A tryptophan sits on one helix of our target, a UPF0175 family protein from Methanosarcinales, offering a broad ring to pack against and an NH for hydrogen bonding. Our starting point is a helical minibinder of 81 residues. Every structure and binding outcome here is predicted from modelled complexes, not measured.

Here is the target: METVTTRLSENEISKLDWLARFHHTNRSQILRKVIDEGLEEELIEQALHLYQNGEITLWKAAELAEKSLSRMMDEAHKRKIPHQYSVDDFLQDMETLERVE

And here is the starting binder: SKKEMKKELKKLMKRSKKAIKKGDEKELKKIAIDFEKLAKDIEDEEARENLLELIEKAKNGEGNIPFTFKFIIVGFSKALN

Structure prediction before any mutation:
């Protein structure tokens, strides 16, 4: 674990302290929680952005966001990112998989 | 054994192709249950848990069904080499 420092506004500090009091914890714990949640959201958002643009597969997006494929399917659905995958696409992919075996 | 698991995967794949082609929702749920039984024998814990999450979606009829079944089958193929 390493120390990282940054400056926060008075308003940000007040919010952190209020939340710490509300949750019966300290400023450091609230800050860590918020940072962890923010990083998780940013990784999912950026991975799905690349997926939506066709730059990576959903499988790769899940890897980048450090989430299961099932979770990334849910996150994509929640953001209304379309994934048009037909019965014909499935049958073609199965034919391809059978040849590689 | 991996040989027996590969045989079962091949059978489930054939069943999946037929059921998806026909849109047979009842058969797809039965296939998902059989995939669940097969997944429990996968030694790699991470691969097993990822497959079980996808299989649960299939059992509940959630989302794009052909897409979900693709990832289940590919996931098993990767897990069994």
């Amino acid at each position: 674990m390493e120390t990282v420092t940054t400056r926060l506004s008075e308003n940000e500090i007040s919010k952190l302290d209020w939340l710490a009091r509300f949750h019966h914890t300290n400023r450091s714990q609230i800050l860590r929680k918020v940072i962890d949640e923010g990083l998780e959201e940013e990784l999912i958002e950026q991975a799905l952005h690349l997926y939506q643009n066709g730059e990576i597969t959903l499988w790769k997006a899940a890897e980048l966001a450090e989430k299961s494929l099932s979770r990334m399917m849910d996150e994509a659905h929640k953001r209304k990112i379309p994934h048009q995958y037909s019965v014909d696409d499935f049958l073609q992919d199965m034919e391809t998989l059978e040849r590689v075996e | 054994s991996k040989k027996e698991m590969k045989k079962e995967l091949k059978k489930l794949m054939k069943r999946s192709k037929k059921a998806i082609k026909k849109g047979d929702e009842k058969e797809l749920k039965k296939i998902a249950i059989d995939f669940e039984k097969l997944a429990k024998d996968i030694e790699d814990e991470e691969a097993r848990e990822n497959l079980l999450e996808l299989i649960e979606k299939a059992k509940n009829g959630e989302g794009n069904i052909p897409f979900t079944f693709k990832f289940i089958i590919v996931g098993f193929s990767k897990a069994l080499n």

That tryptophan is the target's Trp59. The binder faces the site with its first, third and fourth helices and a loop. Each mutant is built on the current lead, initially the starting design.

We begin with K17M, L54F, N64Q and K78V. Lys17 forms salt bridges with the target's Glu95 and Glu98, Leu54 touches its Ser70, Asn64 hydrogen-bonds to its Tyr85 backbone, and Lys78 rests on Trp59. With these mutations, predicted binding suffers badly. No reliable pose emerges; lost polar contacts may contribute, but the four changes cannot be separated.

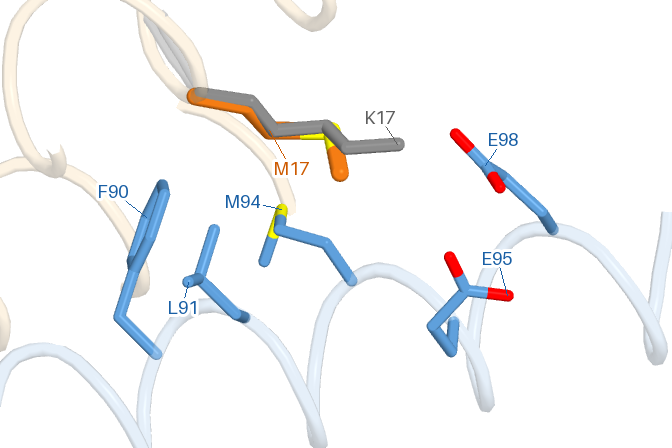
K17M overlaid on the earlier pose near target Glu95 and Glu98, with the old side chain gray, the new orange and target residues blue. These views use one predicted model apiece and draw its polar contacts as dashes; the discussion ignores those that don't recur across predictions.

Next come K17E and K57R, where Lys17 pairs with those glutamates and Lys57, in the third helix, with the target's Asp74. Against the current lead, the prediction is far weaker. The model cannot place this binder with confidence. A glutamate facing glutamates plausibly repels, though the arginine could share the blame.

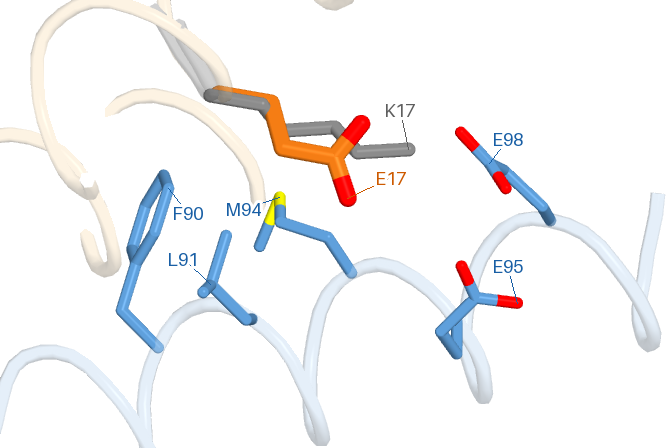
K17E overlaid on the earlier pose near target Glu95 and Glu98.

Now take K17Y, K21V, K70E and I73V. Lys17 and Lys21 lie against the target's Leu91, Lys70 pairs with its Asp93, and Ile73 touches its Phe90 and Met94. These mutations make predicted binding much weaker. The pose is uncertain, perhaps because the binder sheds positive charge opposite an acidic helix.

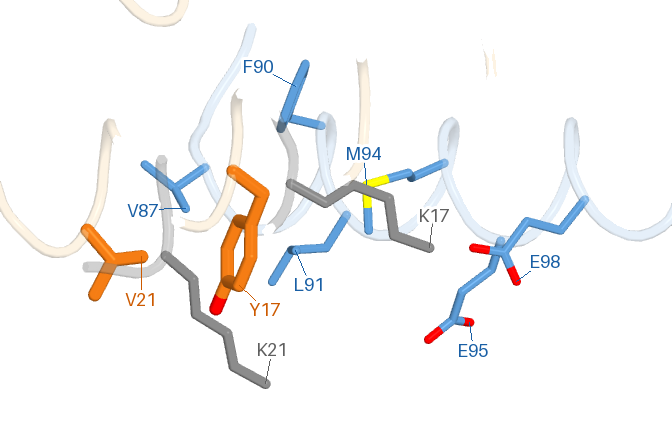
K17Y and K21V near target Val87, Leu91, Glu95 and Glu98.

Consider E53I, N64E, F67Y and K70N. Glu53 hydrogen-bonds to the target's Ser68, Asn64 holds its Tyr85 backbone, Phe67 meets its Leu58, His83 and Tyr85, and Lys70 reaches its Asp93. This binder is expected to stick far worse than the current lead. Without a trustworthy pose, we can only suspect the disrupted polar pairings.

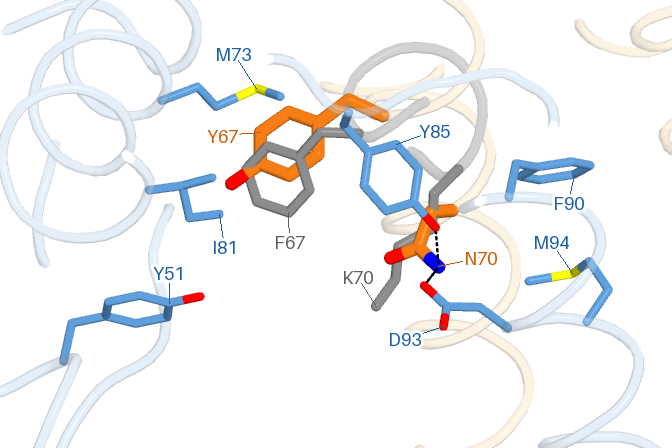
K70N and F67Y near target Tyr85, Phe90 and Asp93.

G63L and V74F change a loop residue and a fourth-helix residue, neither in steady contact with the target. Here, predicted binding improves. Leu63 reaches the target's Met73 and His77, while Phe74 nestles among its Trp59, Asp93, Met94 and Leu97. Both probably cover unused hydrophobic surface, and this mutant becomes the current lead.

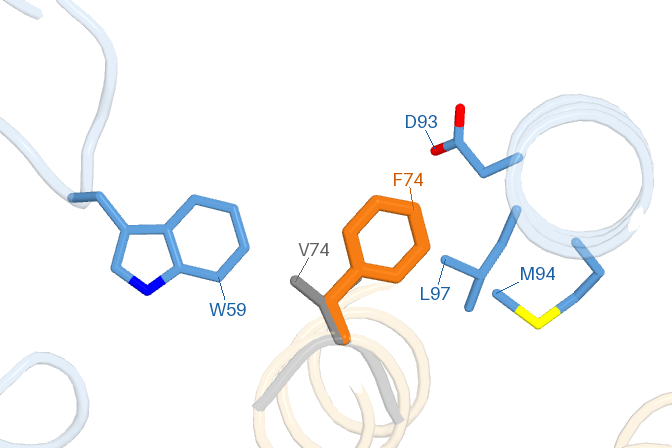
V74F among target Trp59, Asp93, Met94 and Leu97.

K78R alters a fourth-helix lysine that now has no steady target contact. Compared with the current lead, computed binding is about equivalent. Arginine lies against Trp59 and forms a salt bridge with the target's Glu63, yet these contacts bring no evident gain. We keep lysine for now.

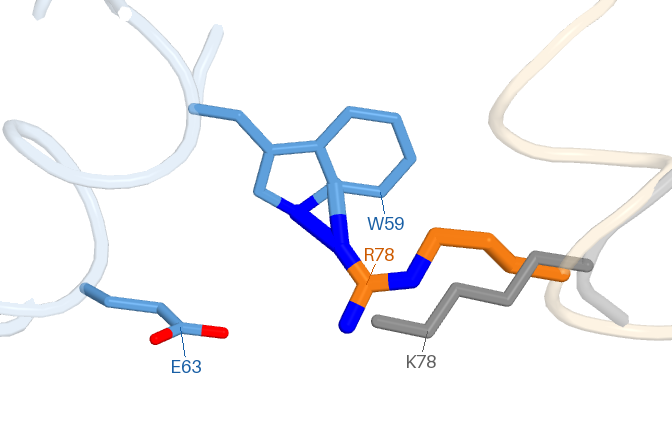
K78R beside target Trp59 and Glu63.

I20V shortens a first-helix residue touching the target's Val87 and Phe90. It makes predicted binding essentially no different. Valine keeps both partners, suggesting the extra carbon is dispensable, and the current lead stands.

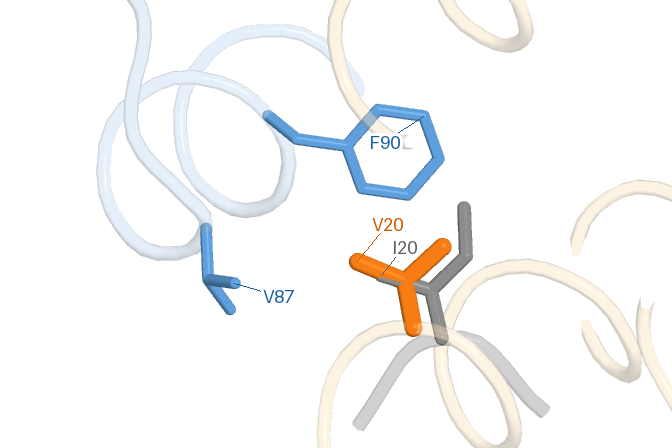
I20V beside target Val87 and Phe90.

Then we have L54Y, L63K, N64D and F67I. Leu54 touches the target's Ser70, Leu63 its Met73 and His77, Asn64 its Tyr85 backbone, and Phe67 its Leu58, His83 and Tyr85. In the model, this binder holds on far worse than the current lead. It finds no convincing pose; losing a ring and putting charges in the loop are both plausible causes.

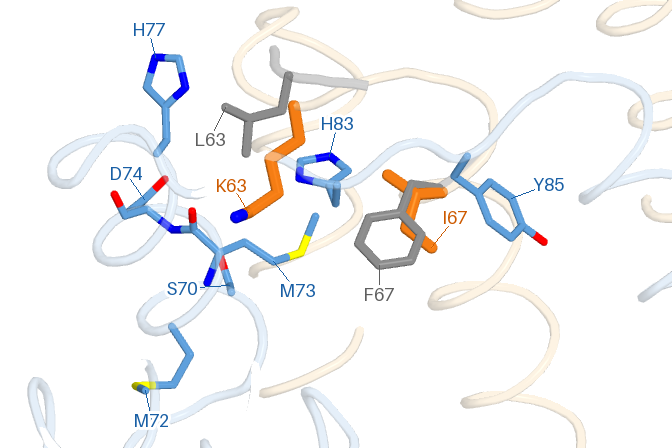
F67I and L63K overlaid on the earlier pose near target Met73, His77 and Tyr85.

The next mutant combines L9H, I20V, L54I and K78R. Leu9 and Lys78 lack steady partners, Ile20 touches the target's Val87 and Phe90, and Leu54 its Ser70. As for predicted binding, it improves. Ile54 now meets the target's Leu69 and Met73, His9 grazes its Glu101, Val20 keeps its partners and Arg78 touches Trp59. Since I20V and K78R were each neutral alone, the more hydrophobic setting of Ile54 is a reasonable, unproven explanation. All four carry forward.

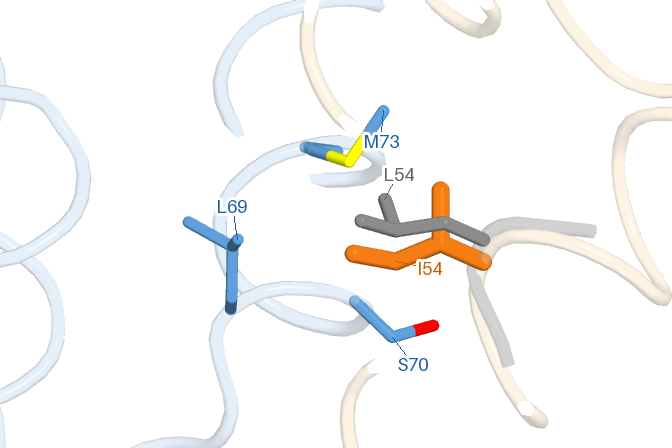
L54I beside target Leu69, Ser70 and Met73.

I54A and R78Q replace the isoleucine on the target's Leu69 and Met73 and the arginine on Trp59. Set against the current lead, the prediction is much weaker. No dependable pose remains. Alanine would leave a hydrophobic gap, though glutamine may also contribute.

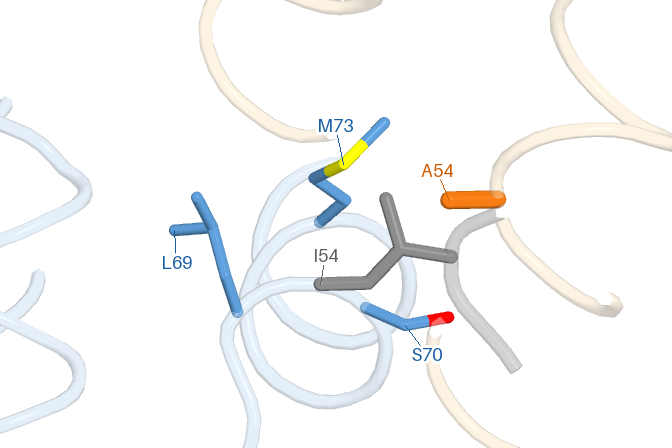
I54A beside target Leu69, Ser70 and Met73.

E53D shortens a third-helix glutamate that now rests on the target's Ser70. This leaves expected binding about the same. Aspartate keeps the charge and the contact, so length seems to matter little. Glutamate stays.

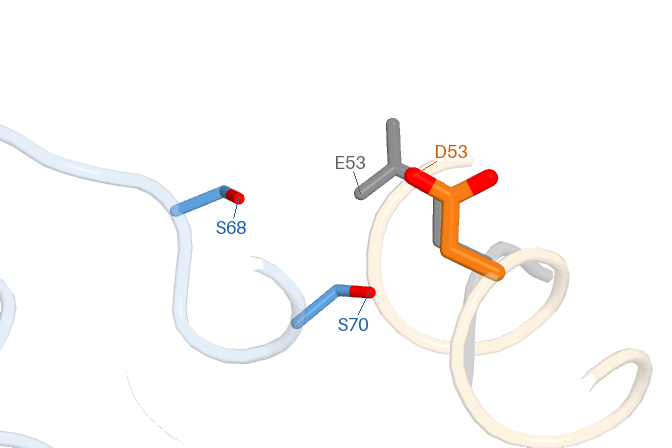
E53D beside target Ser68 and Ser70.

With N64R and F67R, we change the asparagine bonded to the target's Tyr85 backbone and the ring against its Met73, Pro82 and Tyr85. The resulting binder is predicted to stick far worse than the current lead. Its placement is unresolved; long, charged side chains probably suit this largely nonpolar patch poorly.

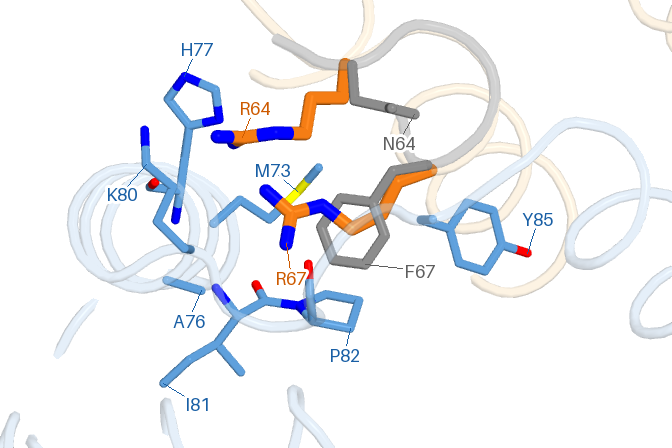
F67R and N64R overlaid on the earlier pose near target Met73, Pro82 and Tyr85.

Now M13F, L63S, P66I and F69Y. Met13 touches the target's Met94 and Glu98, Leu63 its Met73 and His77, Pro66 its Tyr85 and Phe90, and Phe69 that same Phe90. On this set, predicted binding is largely unaffected. Phe13 adds the target's Leu97 and Ile66 its Val87, Tyr69 keeps the old contact, and Ser63 only brushes its His77. Gains may offset losses, and we keep the current lead.

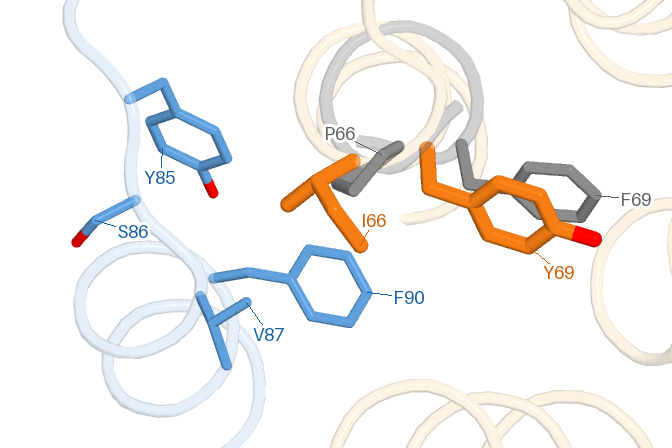
P66I and F69Y near target Tyr85, Val87 and Phe90.

E53A and R78A trim the side chains resting on the target's Ser70 and Trp59. Next to the current lead, modelled binding is weaker. Ala53 scarcely reaches the serine and Ala78 has no steady partner. Either loss could be responsible, and we keep neither mutation.

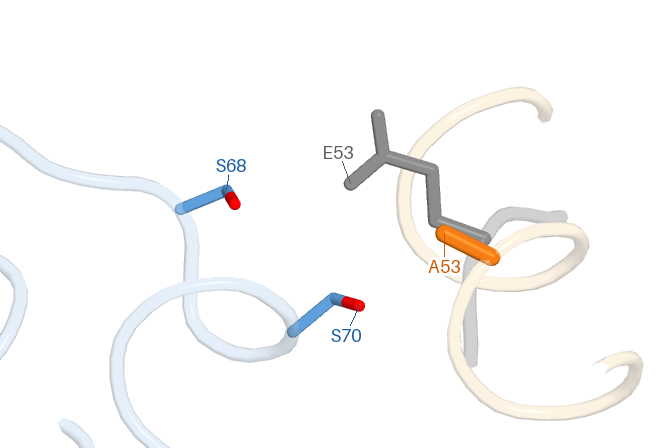
E53A beside target Ser68 and Ser70.

Another mutant carries E53N, F67K, I73V and F74V. Glu53 touches the target's Ser70, Phe67 its Met73, Pro82 and Tyr85, Ile73 its Phe90 and Met94, and Phe74 the surface around Trp59 and Leu97. Together they make predicted binding far weaker. The model settles on no firm pose, plausibly because so much hydrophobic packing goes at once.

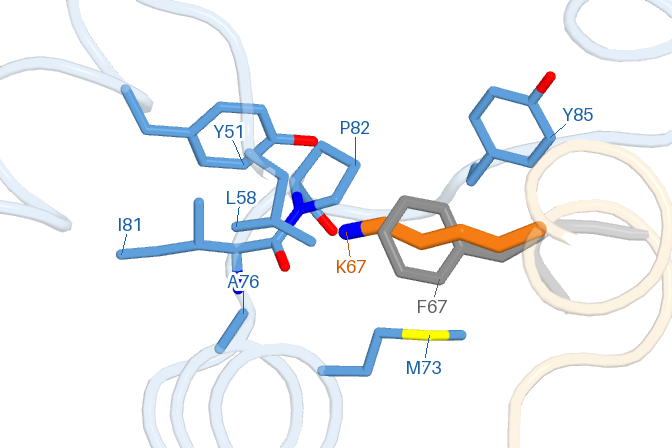
F67K overlaid on the earlier pose near target Met73, Pro82 and Tyr85.

S16T and N50Q enlarge residues in the first and third helices that only skim the target's Phe90 and Ser68, respectively. The binder bearing them is expected to stick better than the current lead. Thr16 settles against that phenylalanine, while Gln50 hydrogen-bonds to Trp59 and touches the target's Leu69. An extra carbon apiece seems to close the distance, and both carry forward.

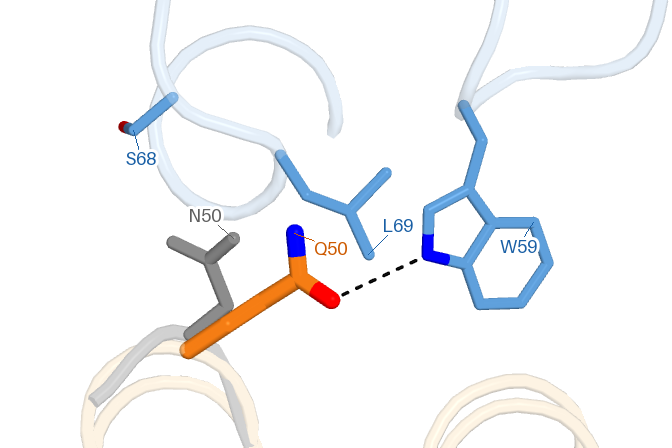
N50Q near target Trp59, Ser68 and Leu69.

Take V20F, E53K, F71L and R78W. Val20 touches the target's Val87 and Phe90, Glu53 its Ser70, Phe71 its Leu58, Trp59 and Met73, and Arg78 also Trp59. In this case, predicted binding suffers greatly. There is no credible pose to inspect, so crowding at binder position 20, the charge reversal and the lost ring all remain suspects.

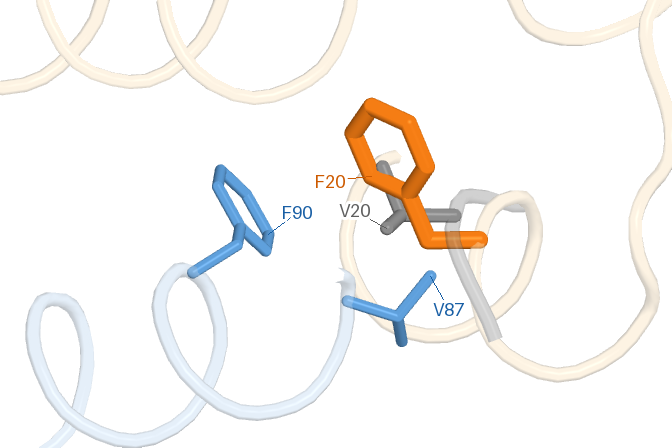
V20F overlaid on the earlier pose beside target Val87 and Phe90.

T68V changes a fourth-helix threonine lying against the target's Met73. Versus the current lead, predicted binding is stronger. Valine keeps that contact, and the binder's Phe67 and Asn64 gain packing on the target's Met73 and Tyr85, respectively. Swapping a hydroxyl for a methyl probably suits the greasy methionine better. We keep it.

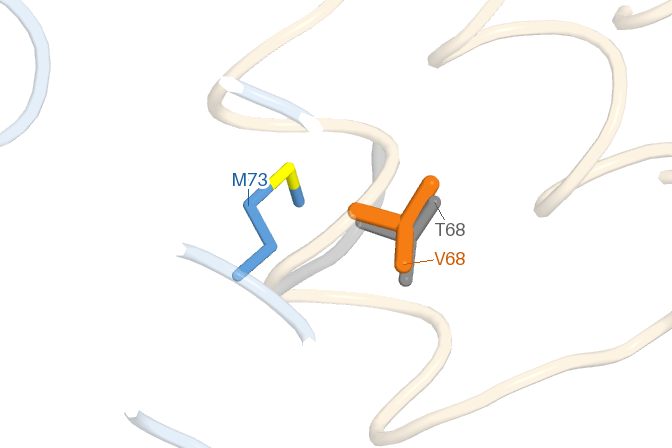
T68V beside target Met73.

That mutant is our best overall, with a confidently modelled interface and predicted binding far better than at the start. It carries L9H, S16T, I20V, N50Q, L54I, G63L, T68V, V74F and K78R.

Here is its sequence: SKKEMKKEHKKLMKRTKKAVKKGDEKELKKIAIDFEKLAKDIEDEEAREQLLEIIEKAKNGELNIPFVFKFIIFGFSRALN

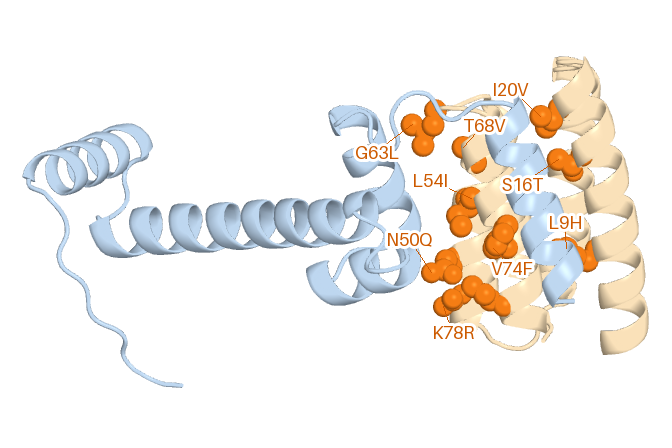
The final complex, with the target pale blue, the binder pale orange and side chains that differ from the start as orange spheres.

So what does this target want? The predictions favor hydrophobic coverage, led by the binder's fourth helix: Phe71 and Phe74 against the target's Trp59, Phe67 against its Pro82 and Tyr85, and Ile54, Leu63 and Val68 around its Met73. Opposite the target's Phe90, they favor modest side chains such as Thr16, Val20 and Ile73. Of the gains, only Val68 is established by a single mutation.

Around that core, they favor the binder's Lys17, Lys57 and Lys70 facing the target's Glu98, Asp74 and Asp93, with Asn64 bonded to its Tyr85 backbone and Gln50 to Trp59. Binder position 53 accepts either acid, and position 78 lysine or arginine.

They disfavor shrinking the hydrophobic core, putting charge in place of Phe67, and setting acids opposite the target's acidic helix. Every mutant that replaces the binder's Lys17, Asn64, Phe67 or Lys70 fares far worse in the model, always alongside other mutations, so those are the residues the predictions suggest leaving alone.